User: The target is an HTH hxlR-type domain-containing protein from Pseudomonadota.

Target sequence: MPCAADRLLRKLWGQWKTHVIYVLGEQQACRFGVLRRRIAGISPKVLTTRLRELEADGLVWREQENSIPPKVTYGLTKAGRAVHAVLKDIEQIDL

Starting nanobody, numbered sequentially like the target: QVKLEESGGGLVQAGGSLRLSCAASGRTLSRYDTGWFRQTPGKERELVAAIELLFGSTHYADSVKGRFTISRDNAKSTVYLQMNSLKPEDTAVYYCAASRLFHADYYWGPGTQVTVSS

Structure prediction before any mutation:
Amino acid sequence: MPCAADRLLRKLWGQWKTHVIYVLGEQQACRFGVLRRRIAGISPKVLTTRLRELEADGLVWREQENSIPPKVTYGLTKAGRAVHAVLKDIEQIDL
Amino acid sequence: QVKLEESGGGLVQAGGSLRLSCAASGRTLSRYDTGWFRQTPGKERELVAAIELLFGSTHYADSVKGRFTISRDNAKSTVYLQMNSLKPEDTAVYYCAASRLFHADYYWGPGTQVTVSS
């Protein structure tokens, strides 16, 4: 039976997922275009997929404003902010 | 600040091989995600290959899968791109890139030209 840490690590598996969480944690919330520009090399299709996966896993929230054109903002949930804090701790480990 | 410098570019016939190297100085690469991008005139830089440090995952553009291999030697602070079975469409300036673990702000080398003749 996978432990809780194993389940979390599997949710973070995938190209760009940790980068998305990191950018959102540093900026608190931002629009799709900002994320795409901040993550060099990511295509819009891949970014959309990663955001949907992170939303489905409860790490990212998505909010669409009723404007023309529609404005979509992404941010970290409480769980997402906890993951971001762990990533910051991992960043300090000398590998 | 980390500084990156590519080497190993040049002219090669189609079907040939090249190995690019990217030496890092100023900082070691132990806390950096690293990768190779390429650019042809009039186009945006495109990702060729990357190593994600946290999970050790490698990522490749579809156009190079099976032909190119990215690797790194942390002791030498060096990233490599082995390019096999080269095609004329691989002709580009190749850039080494590094970003702090989980960050999306890349440091770039000046680039090295790879030209593949038919």

Advisor: All structures and outcomes here come from prediction, and none reflects a measured affinity.

User: What does R31V's combination with two other mutations do in the first round, R31->V + L54->I + F102->Q?

Advisor: It scores below the starting nanobody, which remains the baseline. The mutations touch all three CDR loops, but neither version settles reliably on the target, so contacts cannot explain the difference.

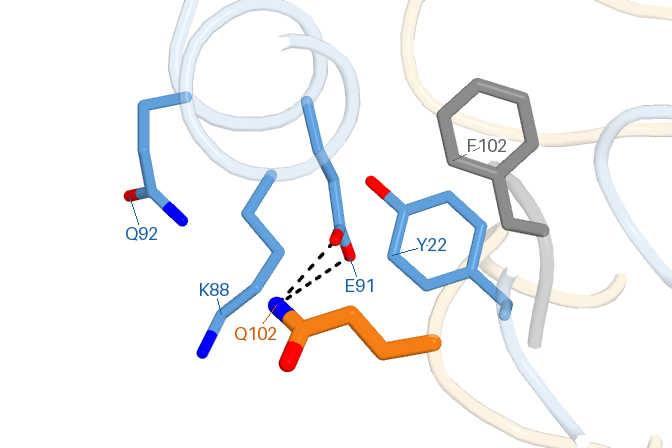
F102->Q near target Y22, K88, E91 and Q92, with the binders superimposed, the old side chain gray, the new one orange and target residues blue. The close-ups each come from a single predicted structure, whose polar contacts are dashed; the text counts only contacts that most of the models share.

User: What about G56->L + L101->P + Y106->R?

Advisor: This is predicted to bind better and becomes the baseline, now with a defined placement. In CDR3, P101 grazes target E91, and R106 brushes target W16, H19, I39 and A40. L56 in CDR2 makes no consistent contact. Such light contacts suggest an effect on loop shape, though no single mutation can be credited.

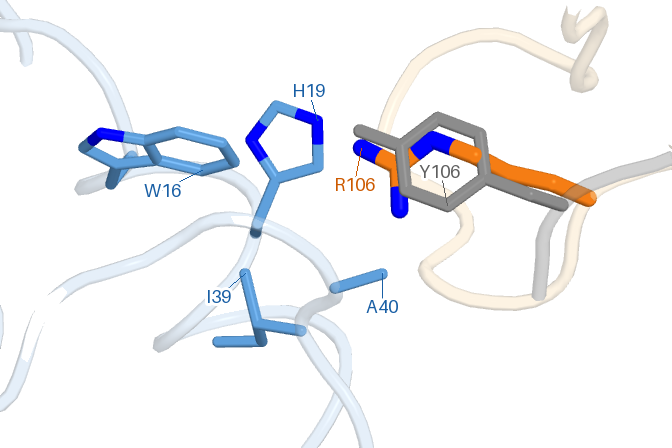
Y106->R with target W16, H19, I39 and A40.

User: And R31->V alone?

Advisor: That is a predicted loss. R31 in CDR1 lies against target D94 and forms a salt bridge with it. Valine is short and uncharged, and the placement becomes uncertain, so that pairing probably helps anchor the nanobody.

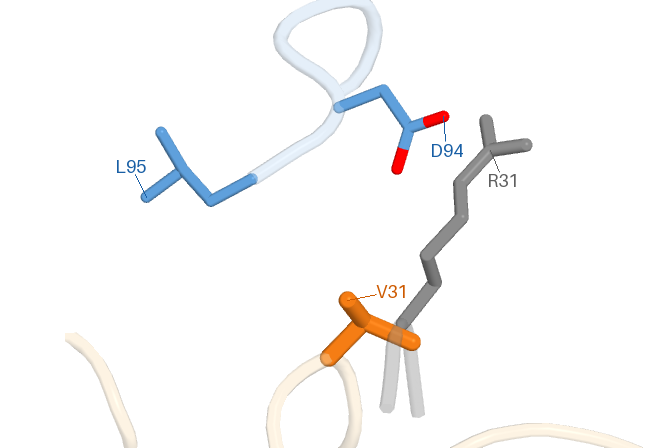
R31->V with target D94 and L95.

User: How does P101->I + D105->G + R106->G fare?

Advisor: It scores below the baseline, with no dependable pose. The mutations remove D105's salt bridge to target R38 and replace the lightly contacting P101 and R106. Trading a proline away while adding two glycines may also loosen CDR3.

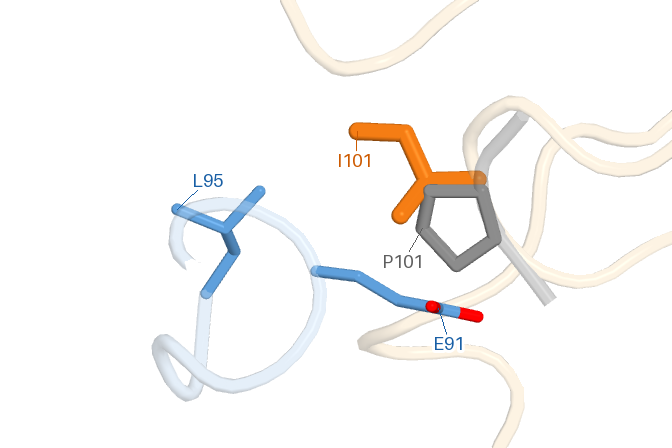
P101->I with target E91 and L95.

User: What happens with H59->F + R100->K + F102->Y?

Advisor: The variant is predicted to bind worse, and its position is unresolved. In the baseline, H59 in CDR2 rests on target Q15, R100 pairs with target E91, and F102 nestles among target T18, Y22, L87, I90 and E91. Lysine keeps the charge but has less reach, while tyrosine brings a hydroxyl into a largely hydrophobic site. Any of the three could be responsible.

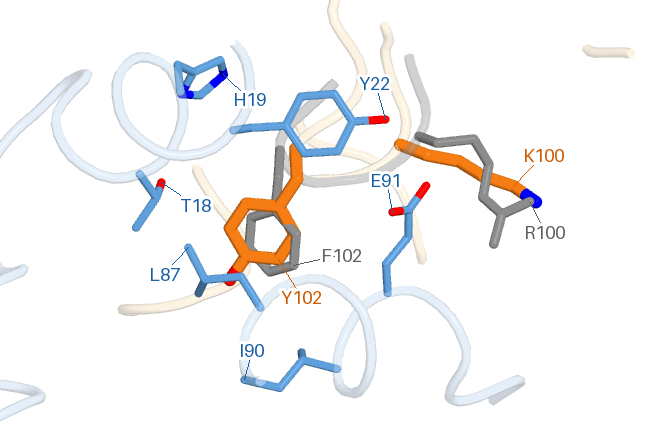
F102->Y and R100->K with target T18, H19, Y22, L87, I90 and E91.

User: And R31->K + F102->Y?

Advisor: The pair is predicted to be deleterious, leaving no clear docking. Lysine may not reproduce arginine's pairing with target D94, or the site around F102 may reject a hydroxyl. Both tyrosine variants lose, but each carries other mutations.

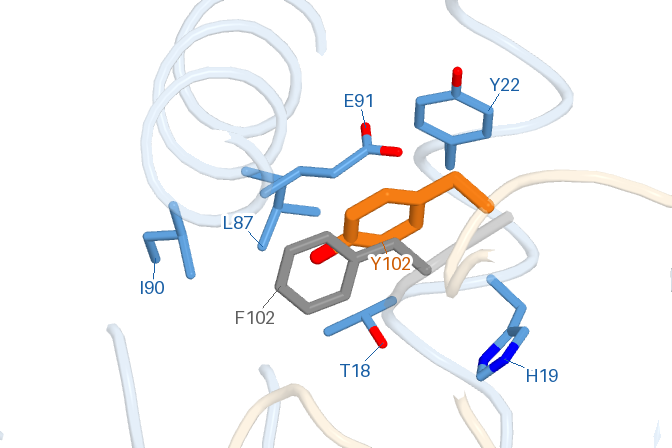
F102->Y with target T18, H19, Y22, L87, I90 and E91.

User: What does H59->N + P101->Y + H103->R do?

Advisor: It brings a predicted loss and an unreliable pose. H103 in CDR3 lies against target Y22 and E91 and hydrogen-bonds to both, an arrangement the longer arginine may be unable to match. H59's contact with target Q15 and the proline's constraint are also disturbed.

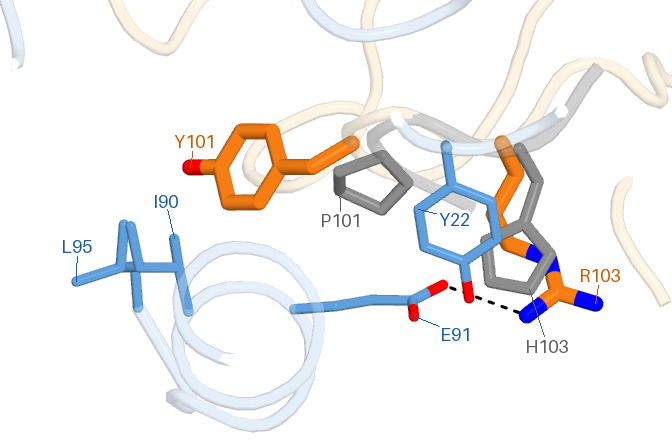
H103->R and P101->Y with target Y22, I90, E91 and L95.

User: Next, R31->K + H103->I + D105->Q?

Advisor: This scores below the baseline and cannot be placed with confidence. Isoleucine cannot make H103's hydrogen bonds, glutamine lacks the charge D105 offers target R38, and lysine alters the partner of target D94. Their separate effects are unknown.

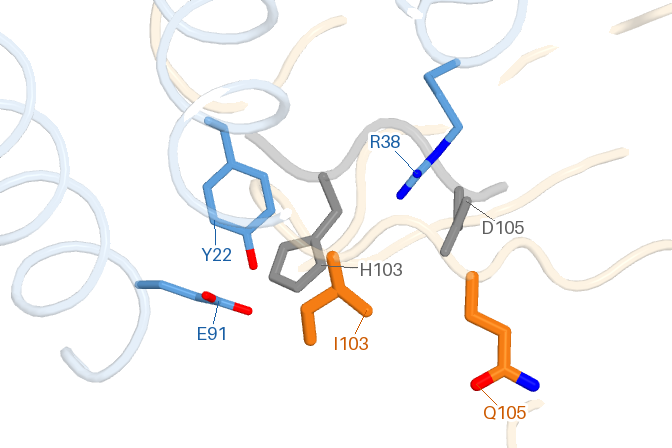
H103->I and D105->Q with target Y22, R38 and E91.

User: How about E52->H + D105->Q?

Advisor: It is predicted to bind worse, without a settled position. E52 in CDR2 only skims target H19, whereas D105 has a salt bridge to target R38. Losing that bridge is a plausible cause, but E52->H may contribute.

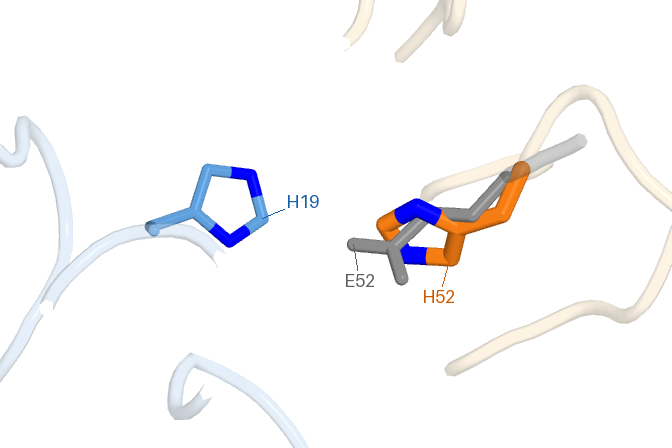
E52->H near target H19, with the variant overlaid on the baseline pose.

User: What comes of F55->P + R100->P?

Advisor: A large predicted loss, with no credible docking. F55 in CDR2 presses against target L9 and W13, and R100 pairs with target E91. Proline supplies neither an aromatic surface nor a charge, and may distort both loops.

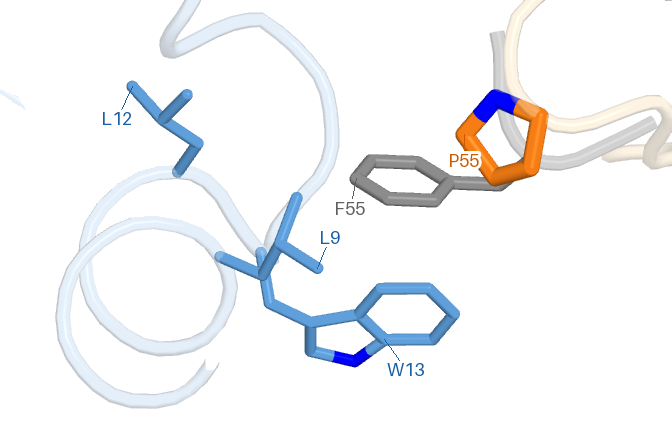
F55->P near target L9, L12 and W13, with the variant overlaid on the baseline pose.

User: And P101->N by itself?

Advisor: That is predicted to be deleterious, and the pose becomes doubtful. P101 only grazes target E91, so contacts explain little. Since variants with isoleucine and tyrosine here also lose, proline may help by bracing CDR3 between R100 and F102.

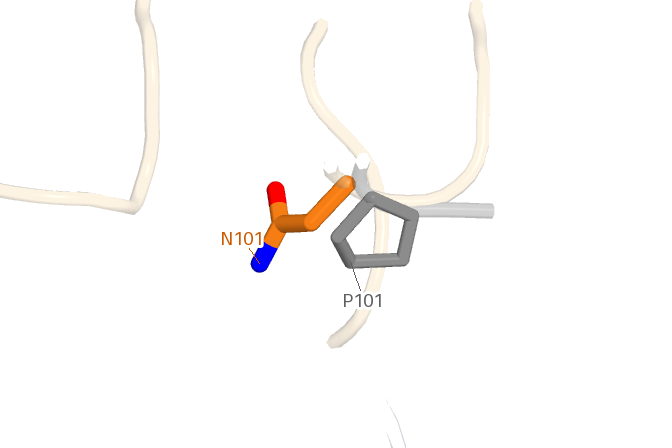
Close-up of P101->N, with no target residue near enough to draw.

User: What about E52->D?

Advisor: It scores below the baseline, and the placement is no longer clear. Aspartate keeps the charge but is one carbon shorter. Glutamate's reach may matter, though its faint contact with target H19 does not account for the result.

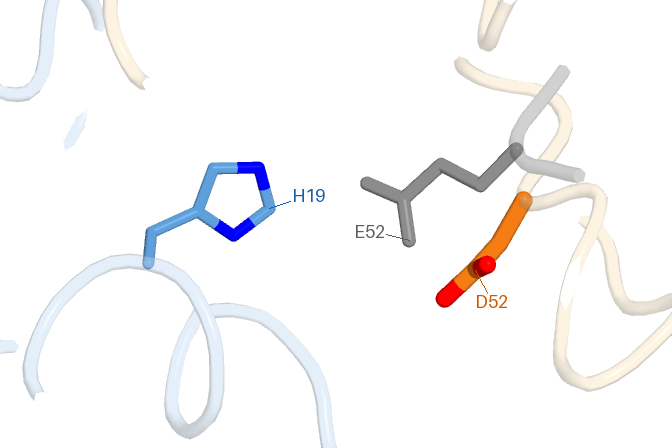
E52->D with target H19.

User: How does L54->F + R106->K do?

Advisor: It is predicted to bind far better and becomes the baseline. In CDR2, L54 only brushes target T18, whereas F54 sits against target L9 and I90. K106 retains just a light touch on target A40. The larger ring plausibly covers hydrophobic surface better, although the two mutations are not separated. The gain comes despite losing F55's contact with target L9, H103's hydrogen bond to target Y22 and A104's contact with target R38.

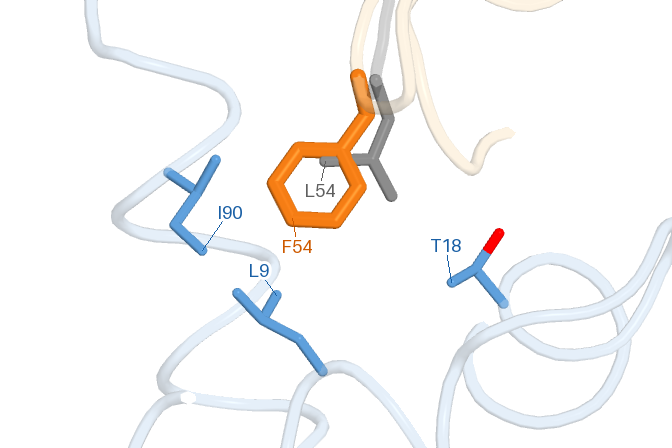
L54->F with target L9, T18 and I90.

User: And H59->Q + F102->L?

Advisor: The pair scores far below the new baseline, with no trustworthy pose. Leucine stays hydrophobic but may underfill F102's site among target T18, Y22, L87, I90 and E91. The residue resting on target Q15 changes too, so the cause is uncertain.

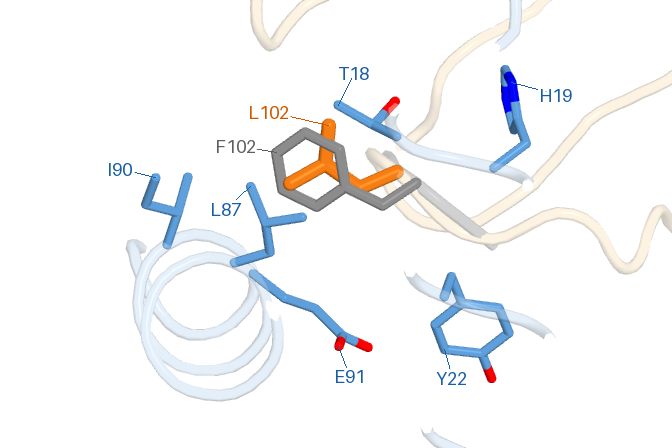
F102->L with target T18, H19, Y22, L87, I90 and E91.

User: What does E52->Q + F55->Y + D105->E give?

Advisor: It is predicted to bind far worse, and its docking is unresolved. Glutamine neutralizes E52, which skims target Q15 and H19. Tyrosine adds a hydroxyl where F55 meets target L12 and W13, and glutamate lengthens the partner of target R38. These changes are chemically modest, suggesting that at least one position needs a precise fit.

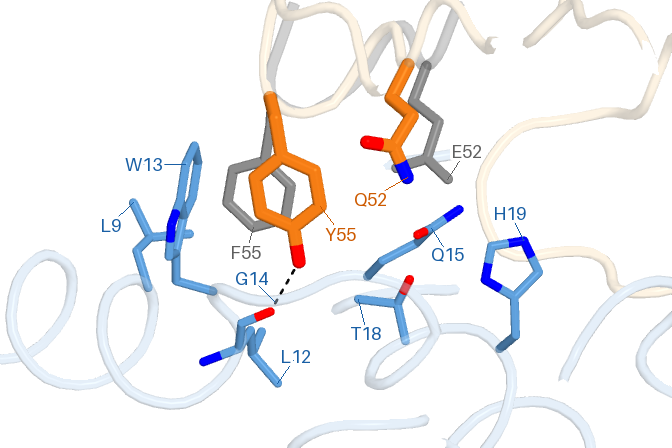
F55->Y and E52->Q with target L9, L12, W13, G14, Q15, T18 and H19.

User: What about S57->G?

Advisor: This is a predicted gain and is carried forward. Neither residue at this CDR2 position contacts the target consistently, but its neighbors shift. F54 exchanges target L9 for L95, F55 gains target L9 and T18, and H59 leaves target Q15. Glycine's backbone freedom may let the loop seat its two rings better.

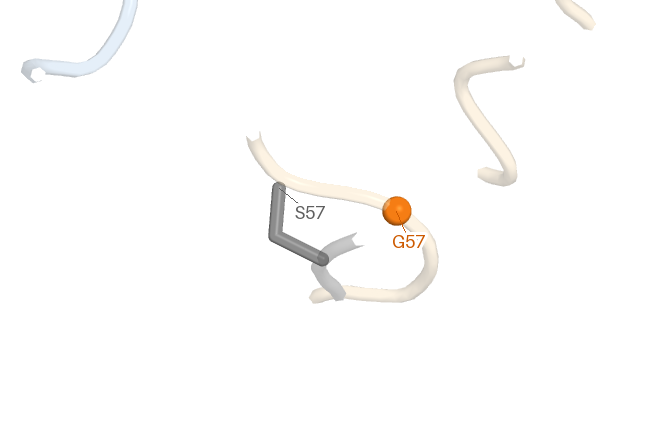
Close-up of S57->G, with no target residue near enough to draw.

User: Which design is best overall?

Advisor: The one carrying L54->F + G56->L + S57->G + L101->P + Y106->K. It scores far above the start and has a confidently predicted interface.

Final sequence: QVKLEESGGGLVQAGGSLRLSCAASGRTLSRYDTGWFRQTPGKERELVAAIELFFLGTHYADSVKGRFTISRDNAKSTVYLQMNSLKPEDTAVYYCAASRPFHADKYWGPGTQVTVSS

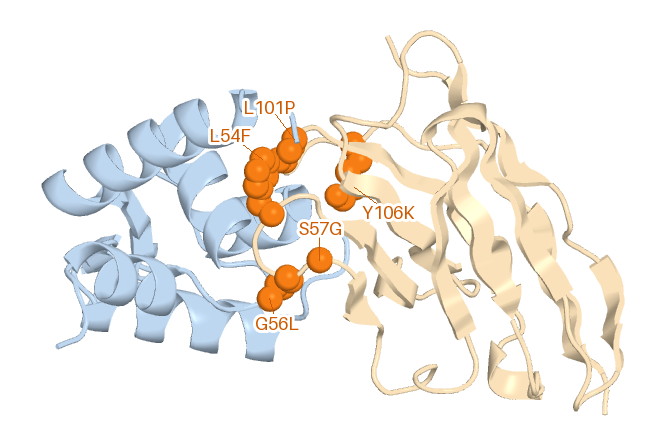
The final complex, with the target pale blue, the binder pale orange and side chains that differ from the start as orange spheres.

User: What does this target want from a binder?

Advisor: The predictions favor three phenylalanines on its hydrophobic surface: F54 against target I90 and L95, F55 against target L9, L12, W13, T18 and L87, and F102 against target T18, Y22, L87, I90 and E91. Binder L56 adds contact with target W13 and Q15.

Around these, they favor complementary charges, with binder R31, R100 and D105 pairing with target D94, E91 and R38, respectively. Binder H103 rests on target Y22 and hydrogen-bonds to E91. The framework also takes part, though it is never varied: E44 pairs with target R36, L47 meets target W16, and F37 and W108 meet target A40.

In the binder's loops, the predictions favor G57, P101 and E52, perhaps for shape more than contact. The clearest mutations to avoid are R31->V, P101->N and E52->D, each predicted to be deleterious alone. Replacing F55, R100, F102, H103 or D105 also looks unfavorable, even with similar side chains, though that evidence comes only from combined mutations.